# Substitutions in a nanobody against a gamma-butyrobetaine hydroxylase-like domain

Target, a gamma-butyrobetaine hydroxylase-like N-terminal domain-containing protein from Pseudomonadota (possibly one domain of it): MSEAPERIAVTNDRSDLRLTFAQGEPLTLSAHRLRAACKCAHCTRARIDNTFPATFEFLSITDVVPQGHFGINIAFSDGHARGIYPWSYLRAIAAA

Starting nanobody: EVQLVESGGGLVQAGGSLRLSCVASGIDIENDLIAWYRQPPGNERDWVATIFLEFPEYADSVKGRFTVSRDNAKNTLYLQMNSLEPEDTATYYCWDYEEDIWGQGTLVTVSS

Predicted starting complex, target first:
Amino acid sequence: MSEAPERIAVTNDRSDLRLTFAQGEPLTLSAHRLRAACKCAHCTRARIDNTFPATFEFLSITDVVPQGHFGINIAFSDGHARGIYPWSYLRAIAAA
Amino acid sequence: EVQLVESGGGLVQAGGSLRLSCVASGIDIENDLIAWYRQPPGNERDWVATIFLEFPEYADSVKGRFTVSRDNAKNTLYLQMNSLEPEDTATYYCWDYEEDIWGQGTLVTVSS
């Protein structure tokens, strides 16, 4: 079970997402980890078709937009803006 | 064409249970983010629950009473509603993140 973070921030160099919760340890997730973990429909299709990129160069976070109350949409410097990350999925990514 | 069709709404007494269904066509819901929202009479739509992969999320007002799930073989999202209260009265909608589409809604009325 996951709770929404109290604070969401992107580091000044835009390389990391930081989540602070009312209780528990904060989470820090790199742009690369988030992009590699994207499971939007486009990225899911790319994995099925074996076209999902093996690496991402010079990746940064360009935008973070709240999605209702359940998570965030993240846009990346490679032009990918479809990333959807519910709170529990962010925790799962951090734990991997 | 992507469509979402909700069903299962009706009149139920407080403390009762209902299970809502949202049947999707034109997409496979297995890897999509799909959510339940509700619109109480005379109010804005409020988020209720979301499921993405195996990860559900719930609004605080429904935690412990509502459970979201899906049956990928039937391409159907479910909302199991237990311990219903009059304030749960609303039209319930499902919503697909990728296509940004809504179903037409199913009315749930909870009476005392």

The target site spans helices (Ala41, Thr44, Trp87, Ser88, Tyr89, Ala92), strands (Gln67, Phe70, Asn73, Ile84, Pro86) and loops (including Lys39 and Arg82). Numbering is sequential along each chain and follows no antibody scheme.

All structures and binding changes here are computed predictions, not observations. Each mutant is made from, and compared with, the incumbent, the best design so far. Substitutions are always in the binder.

## F52Q

Q: What follows when glutamine replaces Phe52 in CDR2?

A: The mutant is predicted to bind far more weakly, with no reliable pose. Phe52 lies against target Lys39, Ile84, Pro86 and Tyr89, a largely nonpolar patch that probably suits an amide poorly.

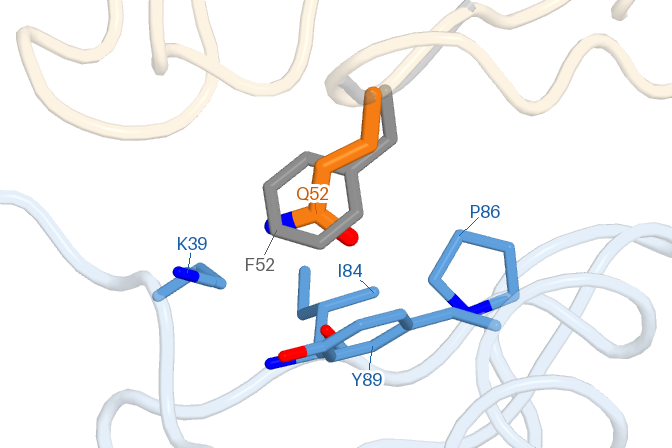
F52Q beside target Lys39, Ile84, Pro86 and Tyr89, with the old side chain gray, the new one orange and target residues blue. Here and below, any dashes link polar atoms that lie close in one sampled model; some don't hold up in repeat predictions, and the text doesn't count them.

## T50V

Q: Does valine in place of CDR2's Thr50 matter?

A: Predicted binding is about the same, so Thr50 stays. These similarly shaped residues both touch target Phe70, suggesting that the hydroxyl contributes little.

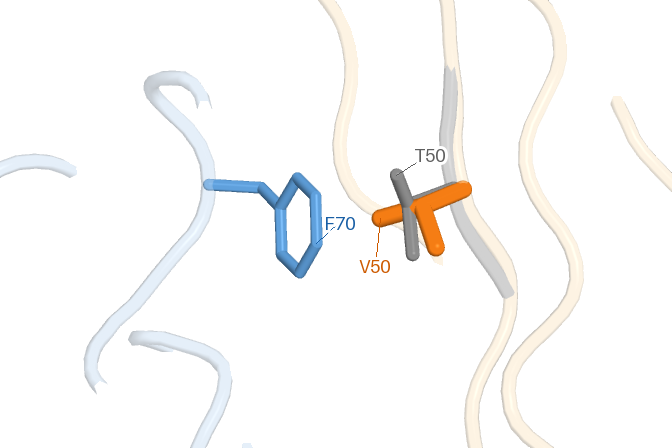
T50V beside target Phe70.

## F52L, F55L and E98Y

Q: How do leucines at CDR2 positions 52 and 55 fare with tyrosine at CDR3 position 98?

A: Much weaker binding is predicted, and the placement is uncertain. The mutant gives up the Phe52 ring, Phe55's packing against target Ser88, Tyr89 and Ala92, and Glu98's salt bridge to target Arg82. Any of these could matter.

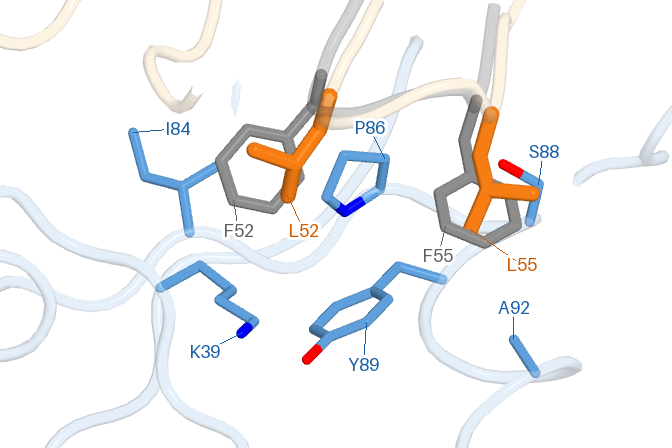
F52L and F55L among target Lys39, Ile84, Pro86, Tyr89 and Ala92.

## N31D, E54G and E57D

Q: What about aspartates at 31 (CDR1) and 57 (CDR2), with glycine at 54?

A: This mutant is expected to bind far more weakly and lacks a dependable pose. Asn31 touched target Thr44, while Glu54 had no steady partner. Glu57 hydrogen-bonded to target Trp87 and Ser88, which the shorter aspartate may struggle to reach, though its effect is not isolated.

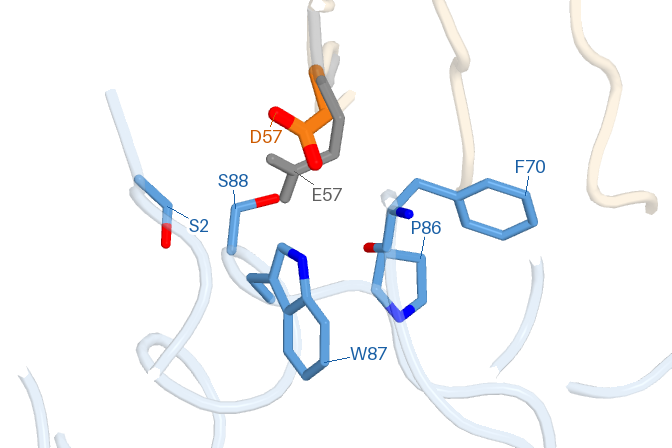
E57D, overlaid on the earlier pose, near target Phe70, Trp87 and Ser88.

## T50F, F52P and E57W

Q: How does CDR2 respond to Phe50, Pro52 and Trp57 together?

A: Predicted binding weakens sharply, and no trustworthy complex emerges. Added bulk might crowd target Phe70, proline might distort the loop, and tryptophan cannot accept hydrogen bonds as Glu57 did.

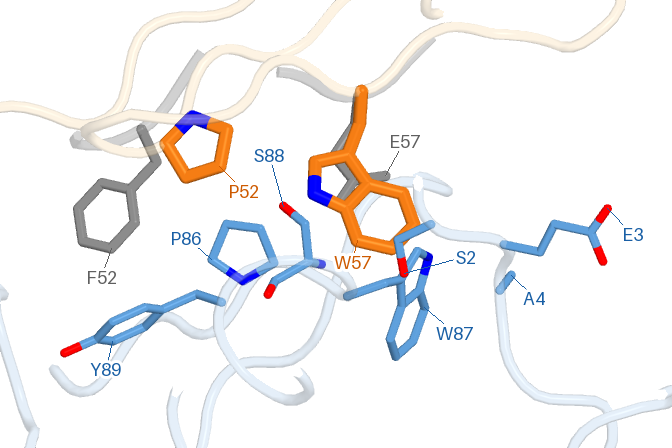
E57W and F52P, overlaid on the earlier pose, near target Ser2, Pro86, Trp87, Ser88 and Tyr89.

## N31D and Y97D

Q: What do aspartates at 31 and at CDR3 position 97 do?

A: The pair is predicted to bind much more weakly, with its pose unresolved. Tyr97 rested on target Gln67 and Ile84 and hydrogen-bonded to target Asn73 and the Arg82 backbone. A short acid probably cannot fill that space, although N31D may also contribute.

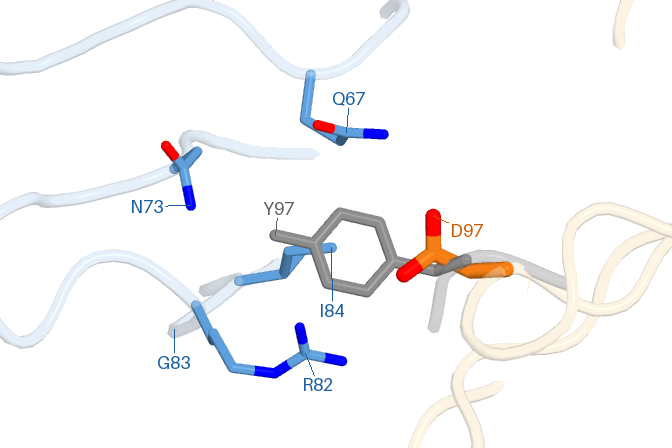
Y97D among target Gln67, Asn73, Arg82 and Ile84.

## Y97W and E99N

Q: What happens with tryptophan at 97 and asparagine at 99?

A: The mutant is predicted to bind more tightly and becomes the incumbent. Trp97 lacks tyrosine's hydrogen bonds here but covers target Gln67, Asn73 and Ile84. Its broader ring plausibly helps. Position 99 has no steady contact before or after, yet an indirect effect remains possible.

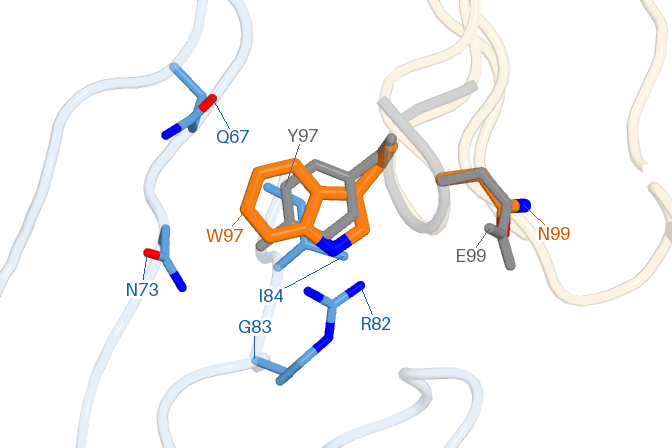
Y97W and E99N with target Gln67, Asn73, Arg82 and Ile84.

## L53W

Q: How does tryptophan compare with Leu53 in CDR2?

A: Tighter binding is predicted, and Trp53 is carried forward. Leucine touched target Lys39 and Tyr89. Tryptophan meets target Lys39 and Thr44 and adds a hydrogen bond to the Lys39 backbone, so a ring bearing a donor seems to suit this spot.

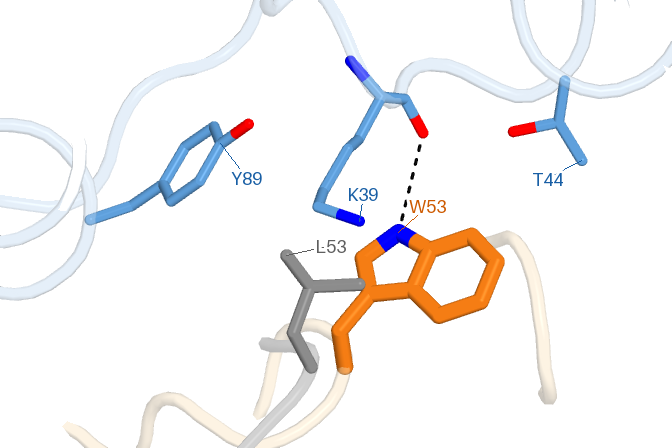
L53W near target Lys39, Thr44 and Tyr89.

## N31V

Q: What does valine do in place of Asn31?

A: Modelled binding is essentially unchanged, and the incumbent stands. Valine keeps the contact with target Thr44 and adds target Ala41, without evident benefit.

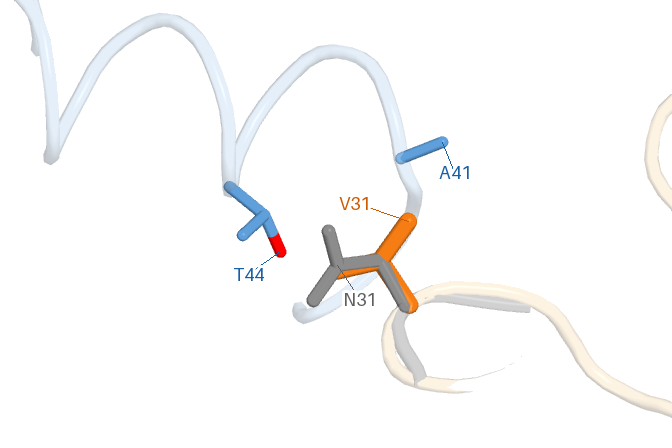
N31V beside target Ala41 and Thr44.

## E57Y

Q: What results from exchanging Glu57 for tyrosine?

A: The mutant is predicted to bind far more weakly and cannot be placed reliably. In the incumbent, Glu57 hydrogen-bonds to target Ser2, Ser88 and the backbone of Trp87 and Ser88. A carboxylate can accept several such bonds at once, which a bulky phenol probably cannot match.

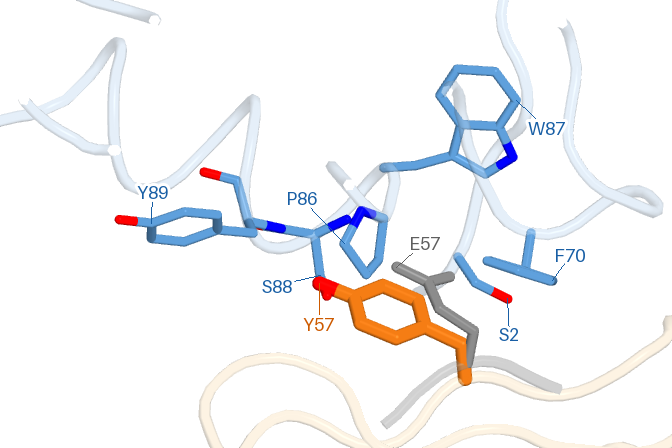
E57Y, overlaid on the earlier pose, near target Ser2, Trp87 and Ser88.

## F55Y, Y58H and E98P

Q: How do Tyr55 and His58 in CDR2 combine with Pro98?

A: Computed binding is much weaker, with no settled pose. Tyr58 had no steady contact, but Glu98 bonded to target Ala41 and Arg82. Proline removes its charge and constrains the backbone, while Tyr55 may bring a hydroxyl near target Ala92. These effects cannot be separated.

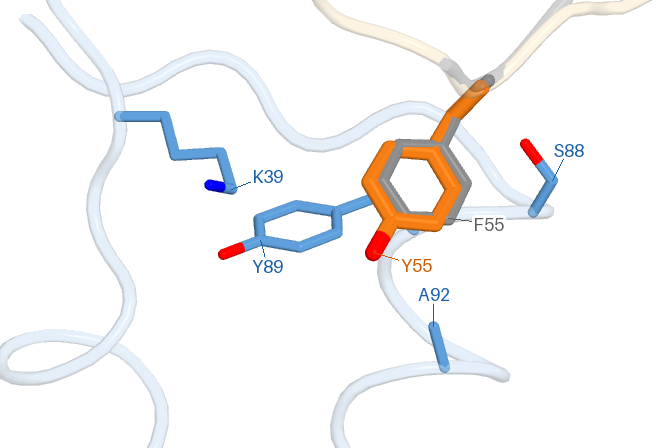
F55Y near target Ser88, Tyr89 and Ala92.

## N31V, W53Y and P56T

Q: What if Val31 comes with tyrosine at 53 and threonine at 56?

A: This combination is predicted to bind more tightly, and all three substitutions are kept. Val31 again reaches target Ala41. Tyr53 retains the bond to target Lys39's backbone and gains one to target Thr44, while Thr56 only grazes target Ser2 and Ser88.

Elsewhere, binder Trp97 gains packing against target Arg82, and binder Phe52 loses target Tyr89. Since N31V alone was neutral, the gain probably needs W53Y, P56T or both.

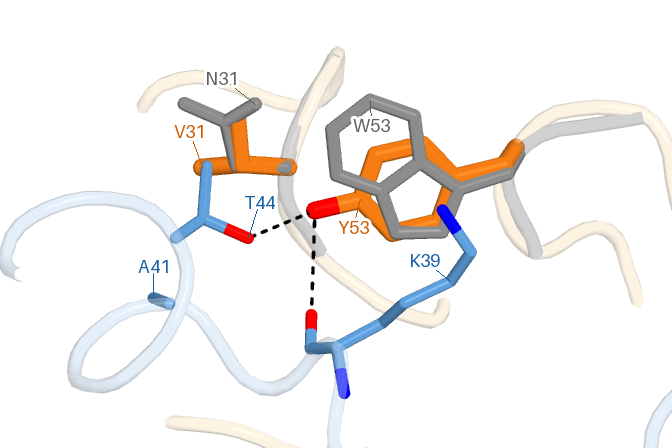
N31V and W53Y beside target Lys39, Ala41 and Thr44.

## F55Q

Q: How does glutamine serve at position 55?

A: The mutant is predicted to bind more weakly, so Phe55 stays. Gln55 still touches target Tyr89 and hydrogen-bonds to target Ser88, but loses target Ala92. Even with a new salt bridge from binder Glu54 to target Lys39, polar contacts apparently do not repay the lost ring.

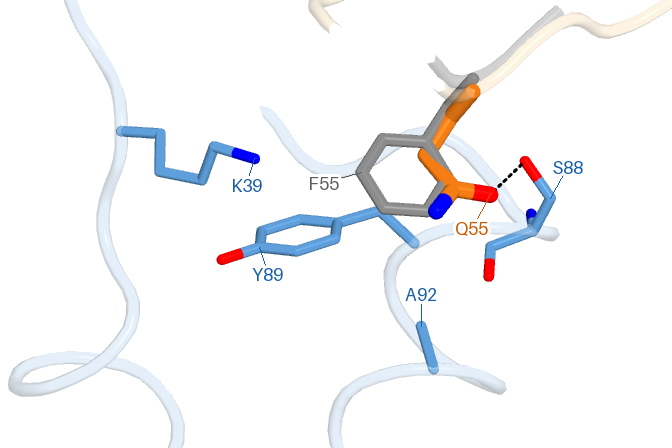
F55Q near target Lys39, Ser88, Tyr89 and Ala92.

## F52L and W97Y

Q: What comes of leucine at 52 with a return to tyrosine at 97?

A: Far weaker binding is predicted, without a credible pose. Both positions touched target Ile84, and both side chains shrink. Tyr97 was workable in the starting design, which casts suspicion on Leu52 without isolating it.

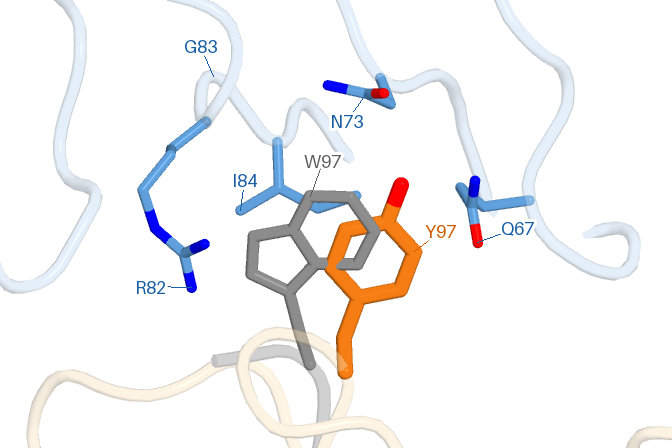
W97Y, overlaid on the earlier pose, among target Gln67, Asn73, Arg82 and Ile84.

## L33T, F55I and T56Y

Q: What is the effect of Thr33 in CDR1 with Ile55 and Tyr56?

A: The mutant is expected to bind much more weakly. Leu33 touched target Phe70, Ile84 and Pro86, of which threonine keeps only Ile84. Ile55 reaches only target Tyr89, and Tyr56 has no steady partner. Binder Val31 and Glu57 also lose contacts, suggesting a general loosening.

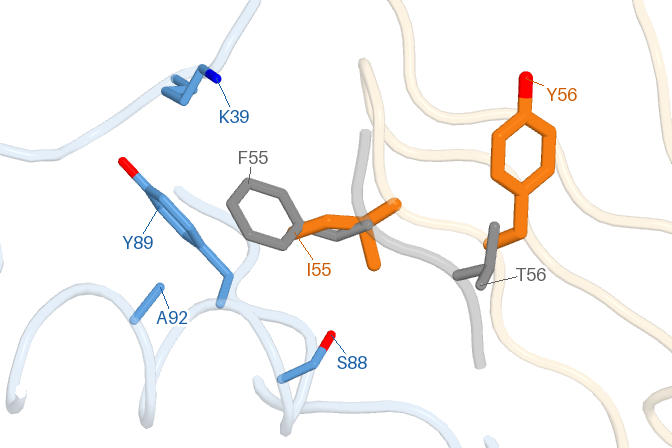
F55I and T56Y near target Ser88, Tyr89 and Ala92.

## V31P, L33R and E98L

Q: How do Pro31 and Arg33 fare alongside Leu98?

A: Predicted binding falls steeply, and the pose is unreliable. Arginine brings charge to a nonpolar patch, proline may reshape CDR1, and leucine lacks the carboxylate that bonded to target Ala41's backbone. Each is a plausible cause.

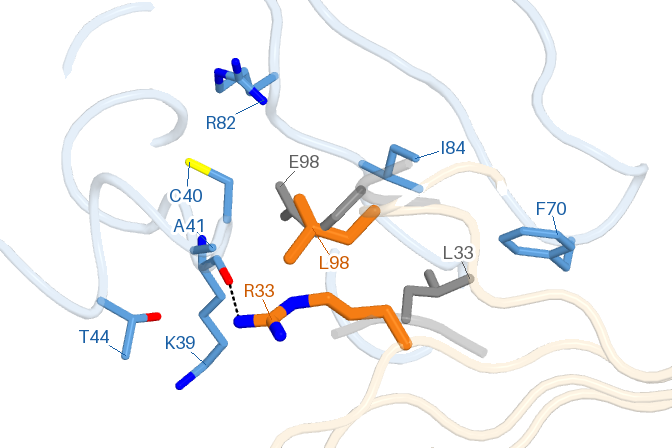
L33R and E98L with target Ala41, Phe70, Arg82 and Ile84.

## V31A, F55L and W97F

Q: What happens with Ala31, Leu55 and Phe97?

A: Together they are predicted to bind far more weakly. Position 31 loses target Ala41, position 55 loses target Ser88 and Ala92, and position 97 loses target Arg82. All remain hydrophobic, so size and reach probably matter too.

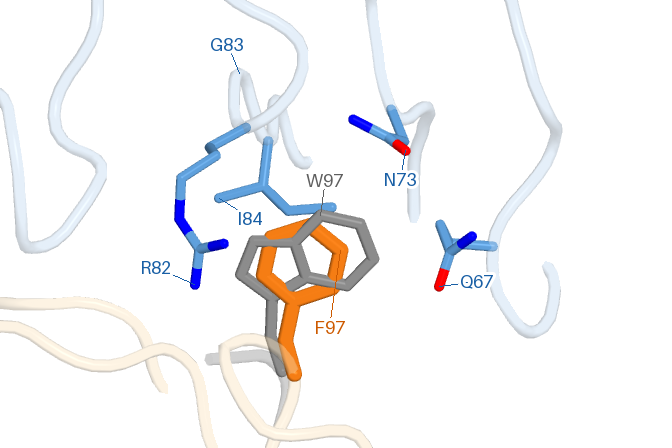
W97F among target Gln67, Asn73, Arg82 and Ile84.

## T50I and F52M

Q: What do isoleucine at 50 and methionine at 52 produce?

A: Much weaker binding is predicted. Ile50 adds target Pro86, and Met52 trades target Ile84 for Tyr89. Despite some new contacts elsewhere, binder Leu33 loses target Phe70 and Pro86, and binder Tyr53 loses its bond to target Lys39. The new side chains may displace their neighbours.

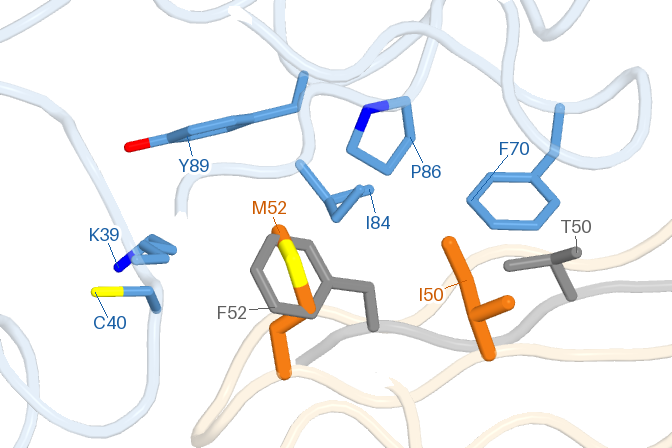
F52M and T50I among target Lys39, Phe70, Ile84, Pro86 and Tyr89.

## The resulting design

The best design carries N31V, L53Y, P56T, Y97W and E99N. It is predicted to bind far more tightly than the start, with a confidently modelled interface.

Its sequence: EVQLVESGGGLVQAGGSLRLSCVASGIDIEVDLIAWYRQPPGNERDWVATIFYEFTEYADSVKGRFTVSRDNAKNTLYLQMNSLEPEDTATYYCWDWENDIWGQGTLVTVSS

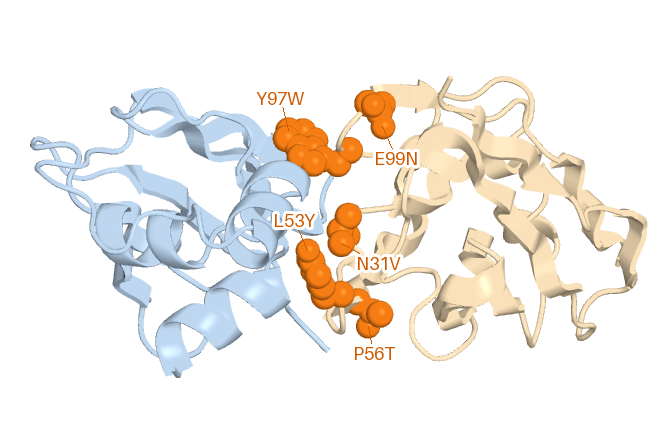
The whole final complex, with the target pale blue, the binder pale orange and side chains that differ from the start as orange spheres.

## What this target wants

The predictions favor a nonpolar centre over target Phe70, Ile84 and Pro86, supplied by binder Leu33 and Phe52, with the unvaried Trp47 and Trp95 alongside. Next to it they favor binder Glu57, whose carboxylate meets target Ser88 and the Trp87 backbone, and binder Phe55, whose ring spans target Tyr89 and Ala92. Single substitutions support Phe52, Phe55 and Glu57 directly.

Binder position 53 does best with an aromatic hydrogen-bond donor facing target Lys39. Tryptophan at 97 and glutamate at 98 are also favored, although they, like Leu33, were varied only in combinations. Position 31 accepts asparagine or valine, and position 50 threonine or valine.

The predictions argue against putting polar or charged residues at 33 or 52, shrinking the rings at 52, 55 and 97, or replacing Glu57. New contacts appear to be worth little when they cost this central packing.